Mutations in a minibinder against archaeal RaiA

The target was the ribosome-associated translation inhibitor RaiA, from Archaea.

Target sequence: MSSSYELESGERVARIIGLPKEDSEAPLAESKFLRAVEGLRKVYPKIIEARATVKTTELPKERKRYEVQVLVELPGHRFDFVEEGWSLAETFDGVARKLKSLKTKPEKNPTYRRHPTRAEFESATM

Starting binder sequence: SEEAIERLFDRRMRWYIATQEYIEDLRREGELSEEEARRLRHEVFERYHRFMRRIRALAEALAQ

Computed backbone of the complex, before any changes:
Amino acid sequence: MSSSYELESGERVARIIGLPKEDSEAPLAESKFLRAVEGLRKVYPKIIEARATVKTTELPKERKRYEVQVLVELPGHRFDFVEEGWSLAETFDGVARKLKSLKTKPEKNPTYRRHPTRAEFESATM
Amino acid sequence: SEEAIERLFDRRMRWYIATQEYIEDLRREGELSEEEARRLRHEVFERYHRFMRRIRALAEALAQ
């Protein structure tokens, strides 16, 4: 929303959508994500948003599969990756590791290179 | 002021992260059982989100 955008400096940049609050690991998973984003903010103080979207799939025999899609929006850059797992906290350990790797690589050789947009692919014709 | 509200958000978030890590440290050291750690983590989680809702509501009221 435009008012939220205009208050970017006054709002939290880290968001988790779909966190299963009844899961006993949800608090730990959240703290892992927040810590990783705080580490990114030290290197990229102008982060626009770091969003984790959690999808929980219930399987037979009371098993659950977690898929976490992460979007990191920076001025001029965007990183997007997916982590999956059988434990919410372990899945977020993977998320945290990938977020930490962004601190050293985004402008040199990003491990999580985003796909070229059509605009970038066509920039040579402009 | 918006800077003061942002500092409140950040300060509380850093407190939350440190507190959850401390509880996990106590669990790993054997000072808390698994059940005690889960209960404390949940209590801290609920308190954190209650506080953040209050600060968010204040920020929205001040923006209007």
């Amino acid at each position: 929303m435009s008012s939220s955008y205009e208050l970017e400096s006054g709002e939290r940049v880290a968001r988790i959508i779909g966190l299963p609050k009844e899961d006993s690991e949800a608090p730990l998973a959240e703290s892992k994500f927040l810590r990783a984003v705080e580490g990114l903010r030290k290197v990229y103080p102008k982060i626009i948003e770091a969003r984790a979207t959690v999808k929980t799939t219930e399987l037979p025999k009371e098993r659950k599969r977690y898929e976490v899609q992460v979007l990191v929006e920076l001025p001029g850059h965007r990183f997007d990756f997916v982590e999956e797992g059988w434990s919410l906290a372990e899945t977020f350990d993977g998320v945290a590791r990938k977020l930490k790797s962004l601190k050293t690589k985004p402008e040199k050789n990003p491990t999580y290179r985003r796909h070229p947009t059509r605009a970038e692919f066509e920039s040579a014709t402009m | 002021s918006e800077e003061a509200i942002e500092r409140l958000f950040d300060r509380r978030m850093r407190w939350y992260i440190a507190t959850q890590e401390y509880i996990e440290d106590l669990r790993r050291e054997g000072e808390l059982s698994e059940e005690e750690a889960r209960r404390l983590r949940h209590e801290v989680f609920e308190r954190y989100h209650r506080f953040m809702r209050r600060i968010r509501a204040l920020a929205e009221a001040l923006a209007q």

Every structure and binding outcome described here came from computation, and none was measured in an experiment.

The first variant combined Tyr48→Arg and His49→Asn in the binder's second helix, and computed binding went down sharply. His49 had made a hydrogen bond to target Glu30, while Tyr48 had only grazed target Glu30 and Leu34. The variant could not be placed reliably on the target, so its new contacts were unknown. The shorter asparagine may have failed to reach Glu30, but either mutation could have been responsible. The starting design remained the current lead.

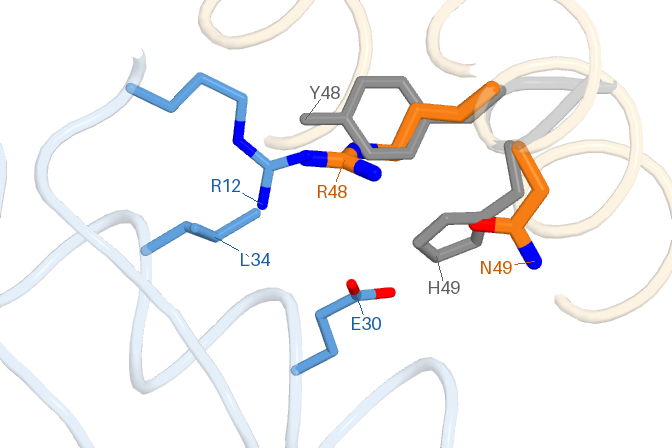
Tyr48→Arg and His49→Asn are overlaid on the starting pose near target Arg12, Glu30 and Leu34, with old side chains in gray, new ones in orange and target residues in blue. These views use one predicted model apiece and draw its polar contacts as dashes; the discussion ignores those that don't recur across predictions.

Ile17→Tyr in the first helix, together with Arg41→Val in the second, was expected to hurt binding badly. Ile17 had rested against Leu34 and Arg35 on a target helix, and binder Arg41 against target Pro27. No dependable pose emerged. Tyrosine may have been too bulky for the isoleucine's place, or valine too short to reach the proline, and neither was kept.

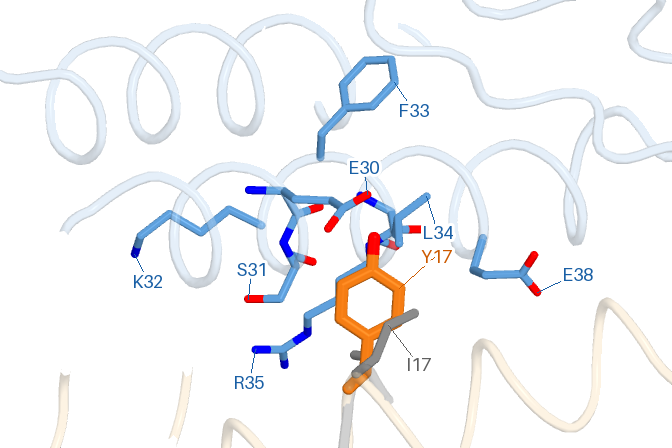
Ile17→Tyr is overlaid on the starting pose beside target residues including Ser31, Leu34, Arg35 and Glu38.

With Met52→Trp alone, in the second helix, computed binding went down. The methionine had no lasting contact with the target, whereas the tryptophan lay against target Glu11. A large, mostly nonpolar ring may have been a poor neighbor for a carboxylate that favors water. Gaining a contact did not improve the design, and Met52 stayed.

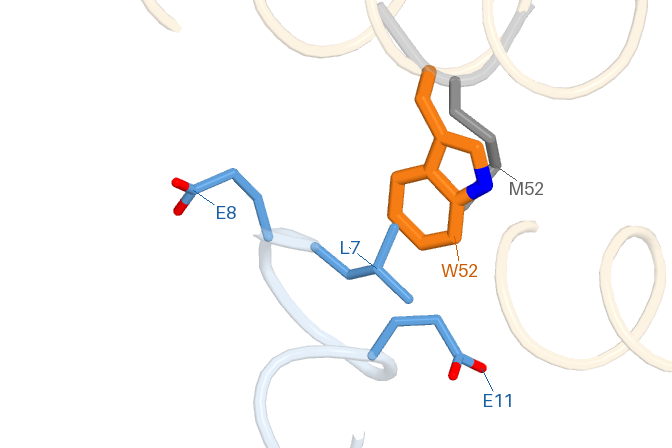
Met52→Trp is shown near target Leu7, Glu8 and Glu11, with the earlier binder overlaid on the variant's pose.

Glu2→Tyr and Glu6→Arg, near the start of the first helix, produced a large fall in computed binding. Neither glutamate had touched the target consistently, and the variant's placement was uncertain, so the contacts did not explain the result. One possibility was that making this end of the binder more positive disfavored its approach to target Arg12 and Arg41. The pair was dropped.

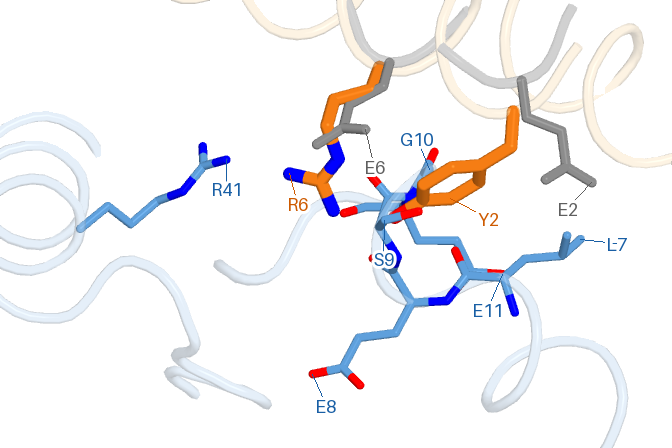
Glu2→Tyr and Glu6→Arg are overlaid on the starting pose near target Leu7 through Glu11 and target Arg41.

A variant carrying Glu2→Phe and His49→Lys was expected to hurt binding severely. Glu2 had no regular partner, but replacing His49 removed the ring that had hydrogen-bonded to target Glu30, and no trustworthy pose was found. Lysine can pair with glutamate in principle, so histidine's shape may have mattered more than a positive charge. The phenylalanine could also have been at fault, and both mutations were discarded.

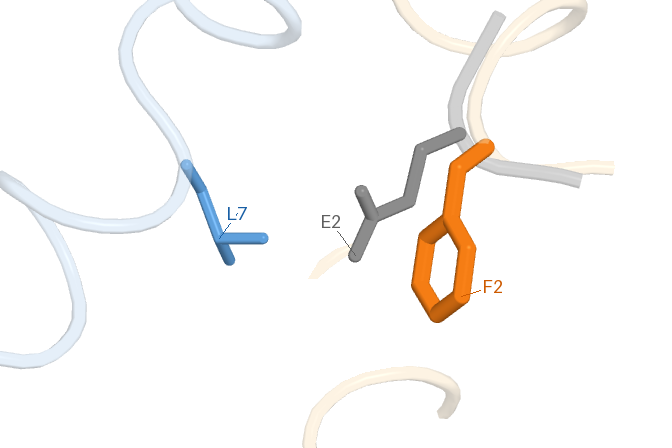
Glu2→Phe is overlaid on the starting pose near target Leu7.

When Arg53→Glu and Glu60→Arg were made in the second helix, computed binding went up. Neither position held a persistent target contact before or after. The binder shifted on the target, and its Phe45 lost contact with target Glu30, which offered no clear reason for the gain. Since the swap preserved net charge, a longer-range effect of charge placement was possible. This variant became the current lead.

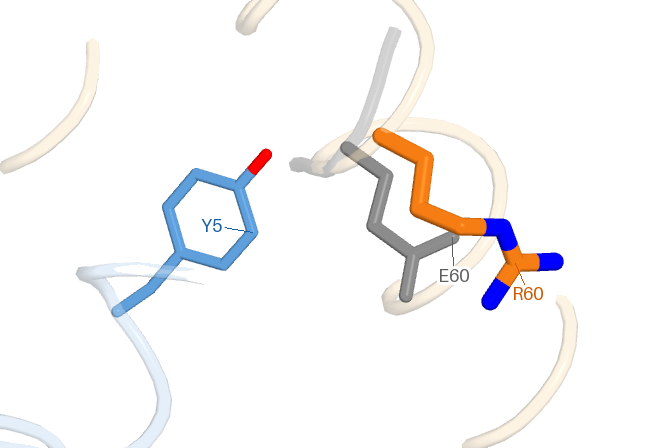
Glu60→Arg is shown with target Tyr5.

His42→Arg, a single mutation in the second helix, was expected to help binding. The histidine had only brushed target Lys21 and Pro27. With arginine the pose shifted, and the new side chain formed hydrogen bonds to the backbone of Lys21 and Asp23 in a target loop. Arginine's length and its hydrogen-bond-donating tip probably let it reach exposed carbonyl oxygens that histidine could not. Arg42 was carried forward in the current lead.

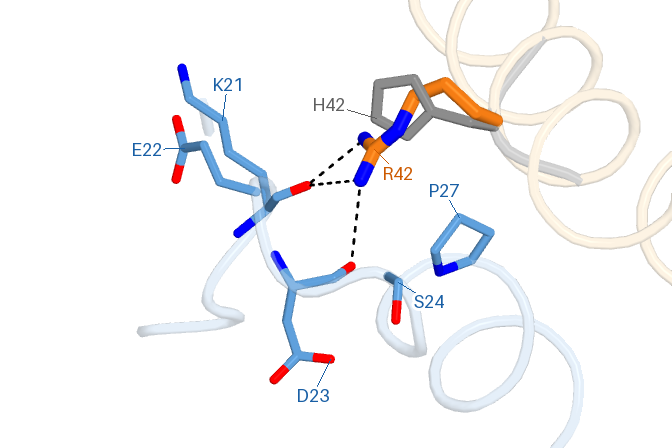
His42→Arg is shown beside target Lys21, Glu22, Asp23, Ser24 and Pro27.

Met13→His in the first helix and His49→Phe in the second sent computed binding far down. Met13 had packed against target Leu34 and Glu38, while His49 had touched target Met1 and hydrogen-bonded to target Glu30. The variant had no well-defined position on the target. Histidine is more polar and less flexible than methionine, and phenylalanine lacks histidine's hydrogen-bonding nitrogens, so both sites may have suffered. The current lead was unchanged.

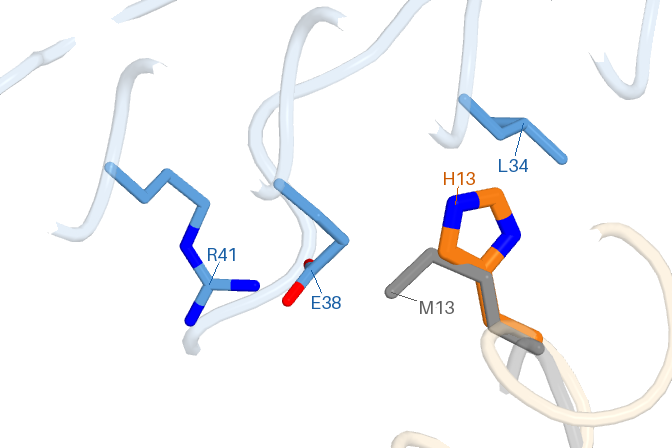
Met13→His is overlaid on the earlier pose near target Leu34, Glu38 and Arg41.

Pairing Met13→Lys with Arg60→His was expected to hurt binding greatly. Arg60 had no stable target contact, which made the loss of Met13's packing on target Leu34 and Glu38 the likelier cause, though no reliable pose was available to check this. Lysine might have paired with Glu38, but it would also have put a charge near the nonpolar Leu34. Neither mutation was retained.

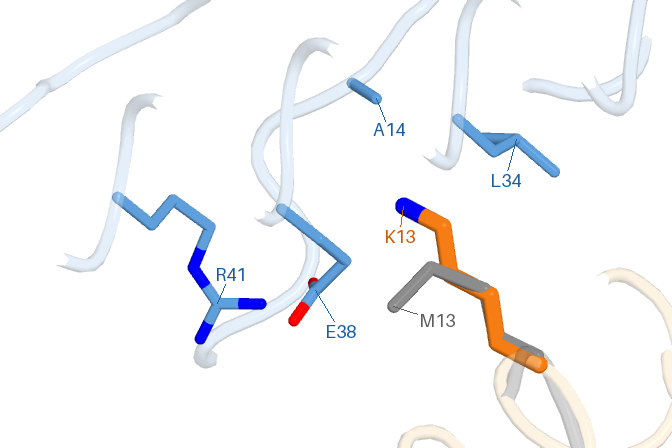
Met13→Lys is overlaid on the earlier pose near target Ala14, Leu34, Glu38 and Arg41.

After Ile17→Met and Glu21→Gln, a turn apart in the first helix, computed binding went down steeply. Ile17 had sat against target Leu34 and Arg35, and Glu21 had formed a salt bridge with that same arginine. The new complex could not be modelled with confidence. Both substitutions were chemically modest, yet one traded a compact, branched side chain for a flexible one and the other removed a charge. Together they may have loosened the hold around Arg35, and the variant was set aside.

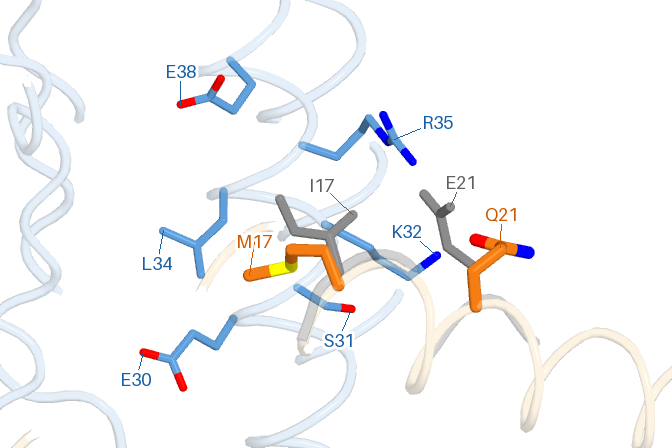
Ile17→Met and Glu21→Gln are overlaid on the earlier pose beside target residues including Ser31, Leu34, Arg35 and Glu38.

Arg38→Lys and Phe45→Ser, both in the second helix, were expected to hurt binding. Lys38 touched target Ser24 just as the arginine had. Phe45, however, had covered target Met1, Leu19, Lys21 and Pro27, and serine reached only Pro27. The pose moved, and binder Arg42 lost its hydrogen bonds to the target loop. Binder Tyr16 gained a hydrogen bond to target Glu30, and binder Glu24 and Arg41 met target Leu28 and Pro27, respectively, but these did not compensate. The missing aromatic ring seemed the main cause, although it was not tested alone. The current lead stood.

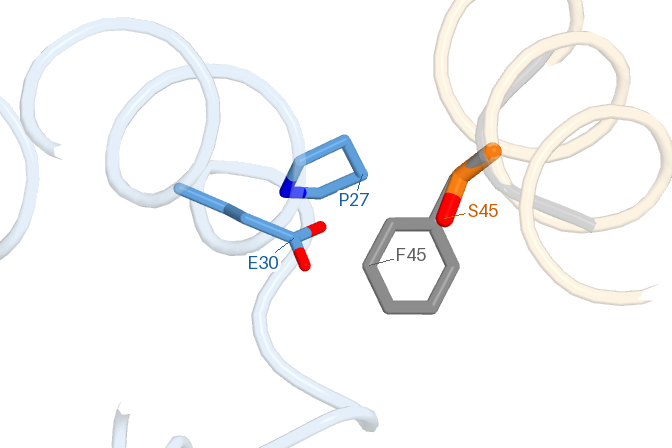
Phe45→Ser is shown near target Pro27 and Glu30, with the earlier binder overlaid on the variant's pose.

With Gln20→Arg in the first helix and Arg60→Ile in the second, computed binding went down by a wide margin. Gln20 had lain against target Pro27 and Ser31, whereas Arg60 had no consistent partner. The variant's pose was unresolved. A long, charged arginine may have fitted poorly at the start of that target helix, though an effect from position 60 could not be excluded. Both mutations were left behind.

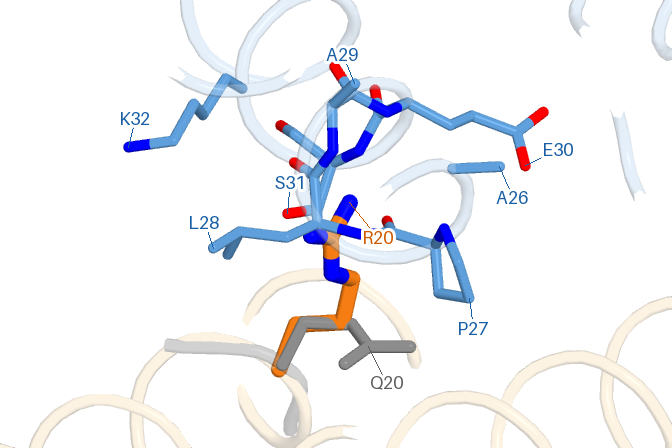
Gln20→Arg is overlaid on the earlier pose beside target Ala26 through Lys32.

On its own, binder Arg41→Met was expected to hurt binding badly. In the current lead this arginine had leaned on target Leu28, and the methionine variant could not be placed with any certainty. Methionine ordinarily suits a leucine neighbor, so the old contact did not account for the loss. The current lead kept its arginine.

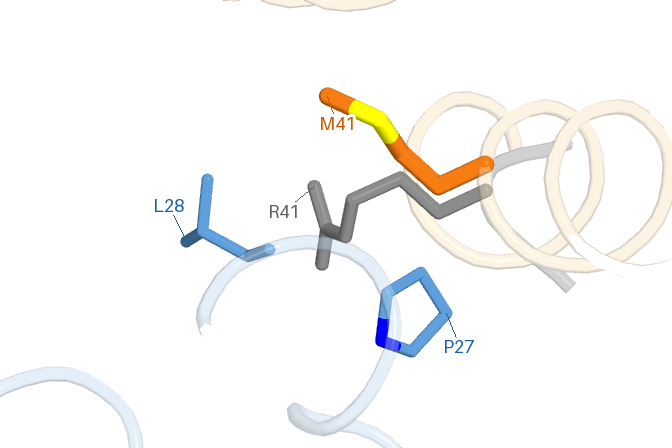
Binder Arg41→Met is shown with target Pro27 and Leu28.

Arg42→Glu drove computed binding far down. Where arginine had hydrogen-bonded to the backbone of target Lys21 and Asp23, glutamate made only glancing contact with target Ser24 and Pro27. The binder shifted, bringing its Phe9 against target Glu11 and its Tyr16 into a hydrogen bond with target Glu30, without making up the difference. A carboxylate cannot donate hydrogen bonds to backbone carbonyls, and target Glu22 and Asp23 may also have repelled it. Taken with the histidine result, this suggested that the loop favored a long, positively charged donor. Arg42 stayed.

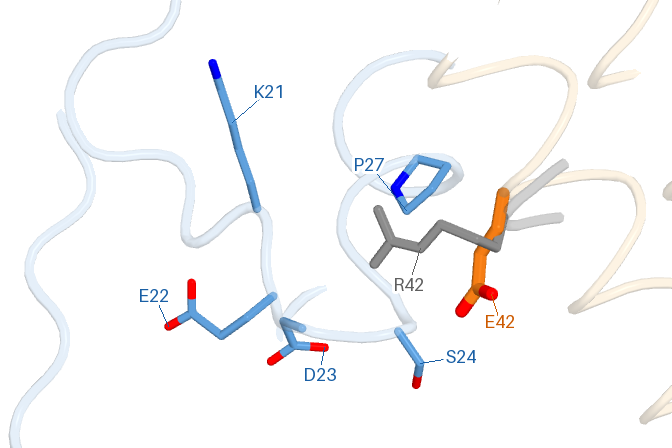
Arg42→Glu is shown beside target Lys21, Glu22, Asp23, Ser24 and Pro27.

Phe9→Met and Gln20→Ile, both in the first helix, were expected to help binding. Phe9 had lacked a lasting contact in the current lead, while Met9 settled against target Gly10. Position 20 went from touching target Pro27 and Ser31 to touching Leu28 and Ser31, and binder Phe45 gained contact with target Ala26. Isoleucine plausibly offered Leu28 a better nonpolar surface than glutamine or arginine could, and flexible methionine may have fitted more closely by the glycine. Their contributions could not be separated, and both entered the current lead.

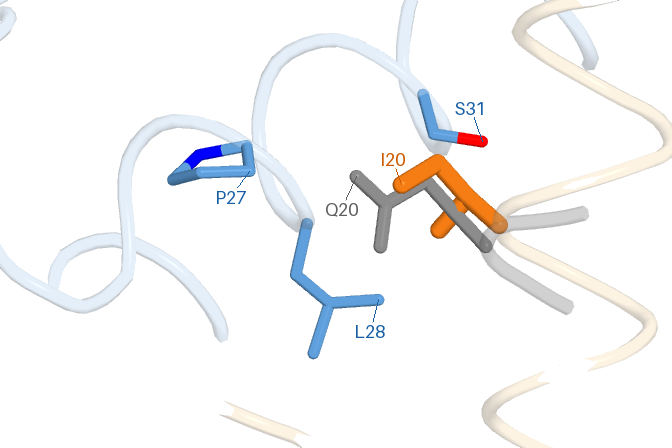
Gln20→Ile is shown with target Pro27, Leu28 and Ser31.

When Arg11→Ala in the binder's first helix was combined with Arg41→Met in its second, computed binding went up. Position 11 had no steady partner in either form. Met41 kept the arginine's contact with target Leu28 and added target Pro27, which binder Ile20 now touched as well. Binder Glu6 gained contact with target Ser9. Binder Tyr16 exchanged its hydrogen bond to the backbone of target Pro27 for one to Glu30 and lost contact with target Ser31. The same Arg41→Met mutation had fared very poorly alone, so its effect apparently depended on the rest of the binder. Ile20 may have let methionine join a shared nonpolar patch, but Met9 or Ala11 could also have made the difference. Both mutations were kept.

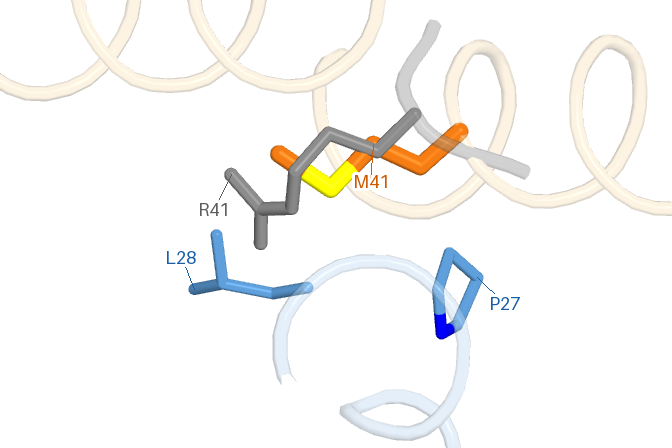
Binder Arg41→Met, in the variant also carrying Arg11→Ala, is shown with target Pro27 and Leu28.

That variant was the best design overall, with computed binding far above that of the start and a confidently predicted interface. It carried Phe9→Met, Arg11→Ala, Gln20→Ile, Arg41→Met, His42→Arg, Arg53→Glu and Glu60→Arg.

Final binder sequence: SEEAIERLMDARMRWYIATIEYIEDLRREGELSEEEARRLMREVFERYHRFMERIRALARALAQ

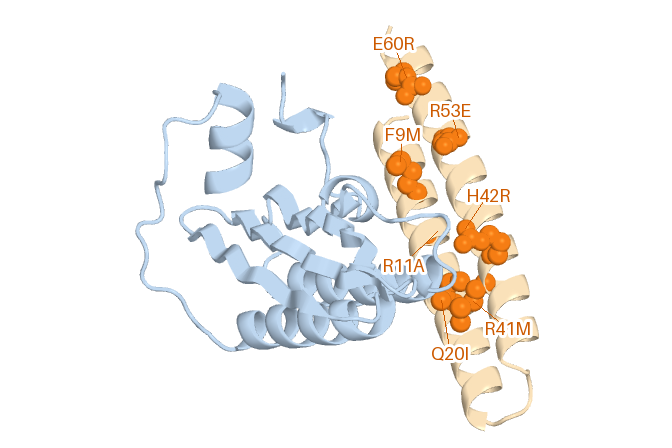
The whole final complex is shown with the target in pale blue, the binder in pale orange and the side chains that differ from the start as orange spheres.

The predictions favored a binder with a nonpolar center matched to the target's surface. Binder Met13, Tyr16 and Ile17 gathered around target Leu34, binder Ile20 and Met41 covered target Pro27 and Leu28, and the ring of binder Phe45 spanned target Leu19, Lys21, Ala26 and Pro27. Methionine at position 41 was favored only alongside the mutations at positions 9, 11 and 20.

Around that center, the predictions favored specific polar partners. The best supported was a long hydrogen-bond donor, arginine, at binder position 42, facing the backbone of target Lys21 and Asp23. Binder Tyr16 and His49 supplied hydrogen bonds to target Glu30, and an acidic residue at position 21 paired with target Arg35. The final model also had salt bridges from binder Glu6, Arg14 and Arg56 to target Arg12, Glu38 and Glu11, respectively, though none was tested in isolation.

Single mutations argued against glutamate at binder position 42 and tryptophan at 52. With less certainty, because the mutations came in pairs, the predictions also disfavored polar or charged residues at 13, arginine at 20, a small residue at 45, replacement of Ile17 or His49, and loss of the negative charge at 6 or 21.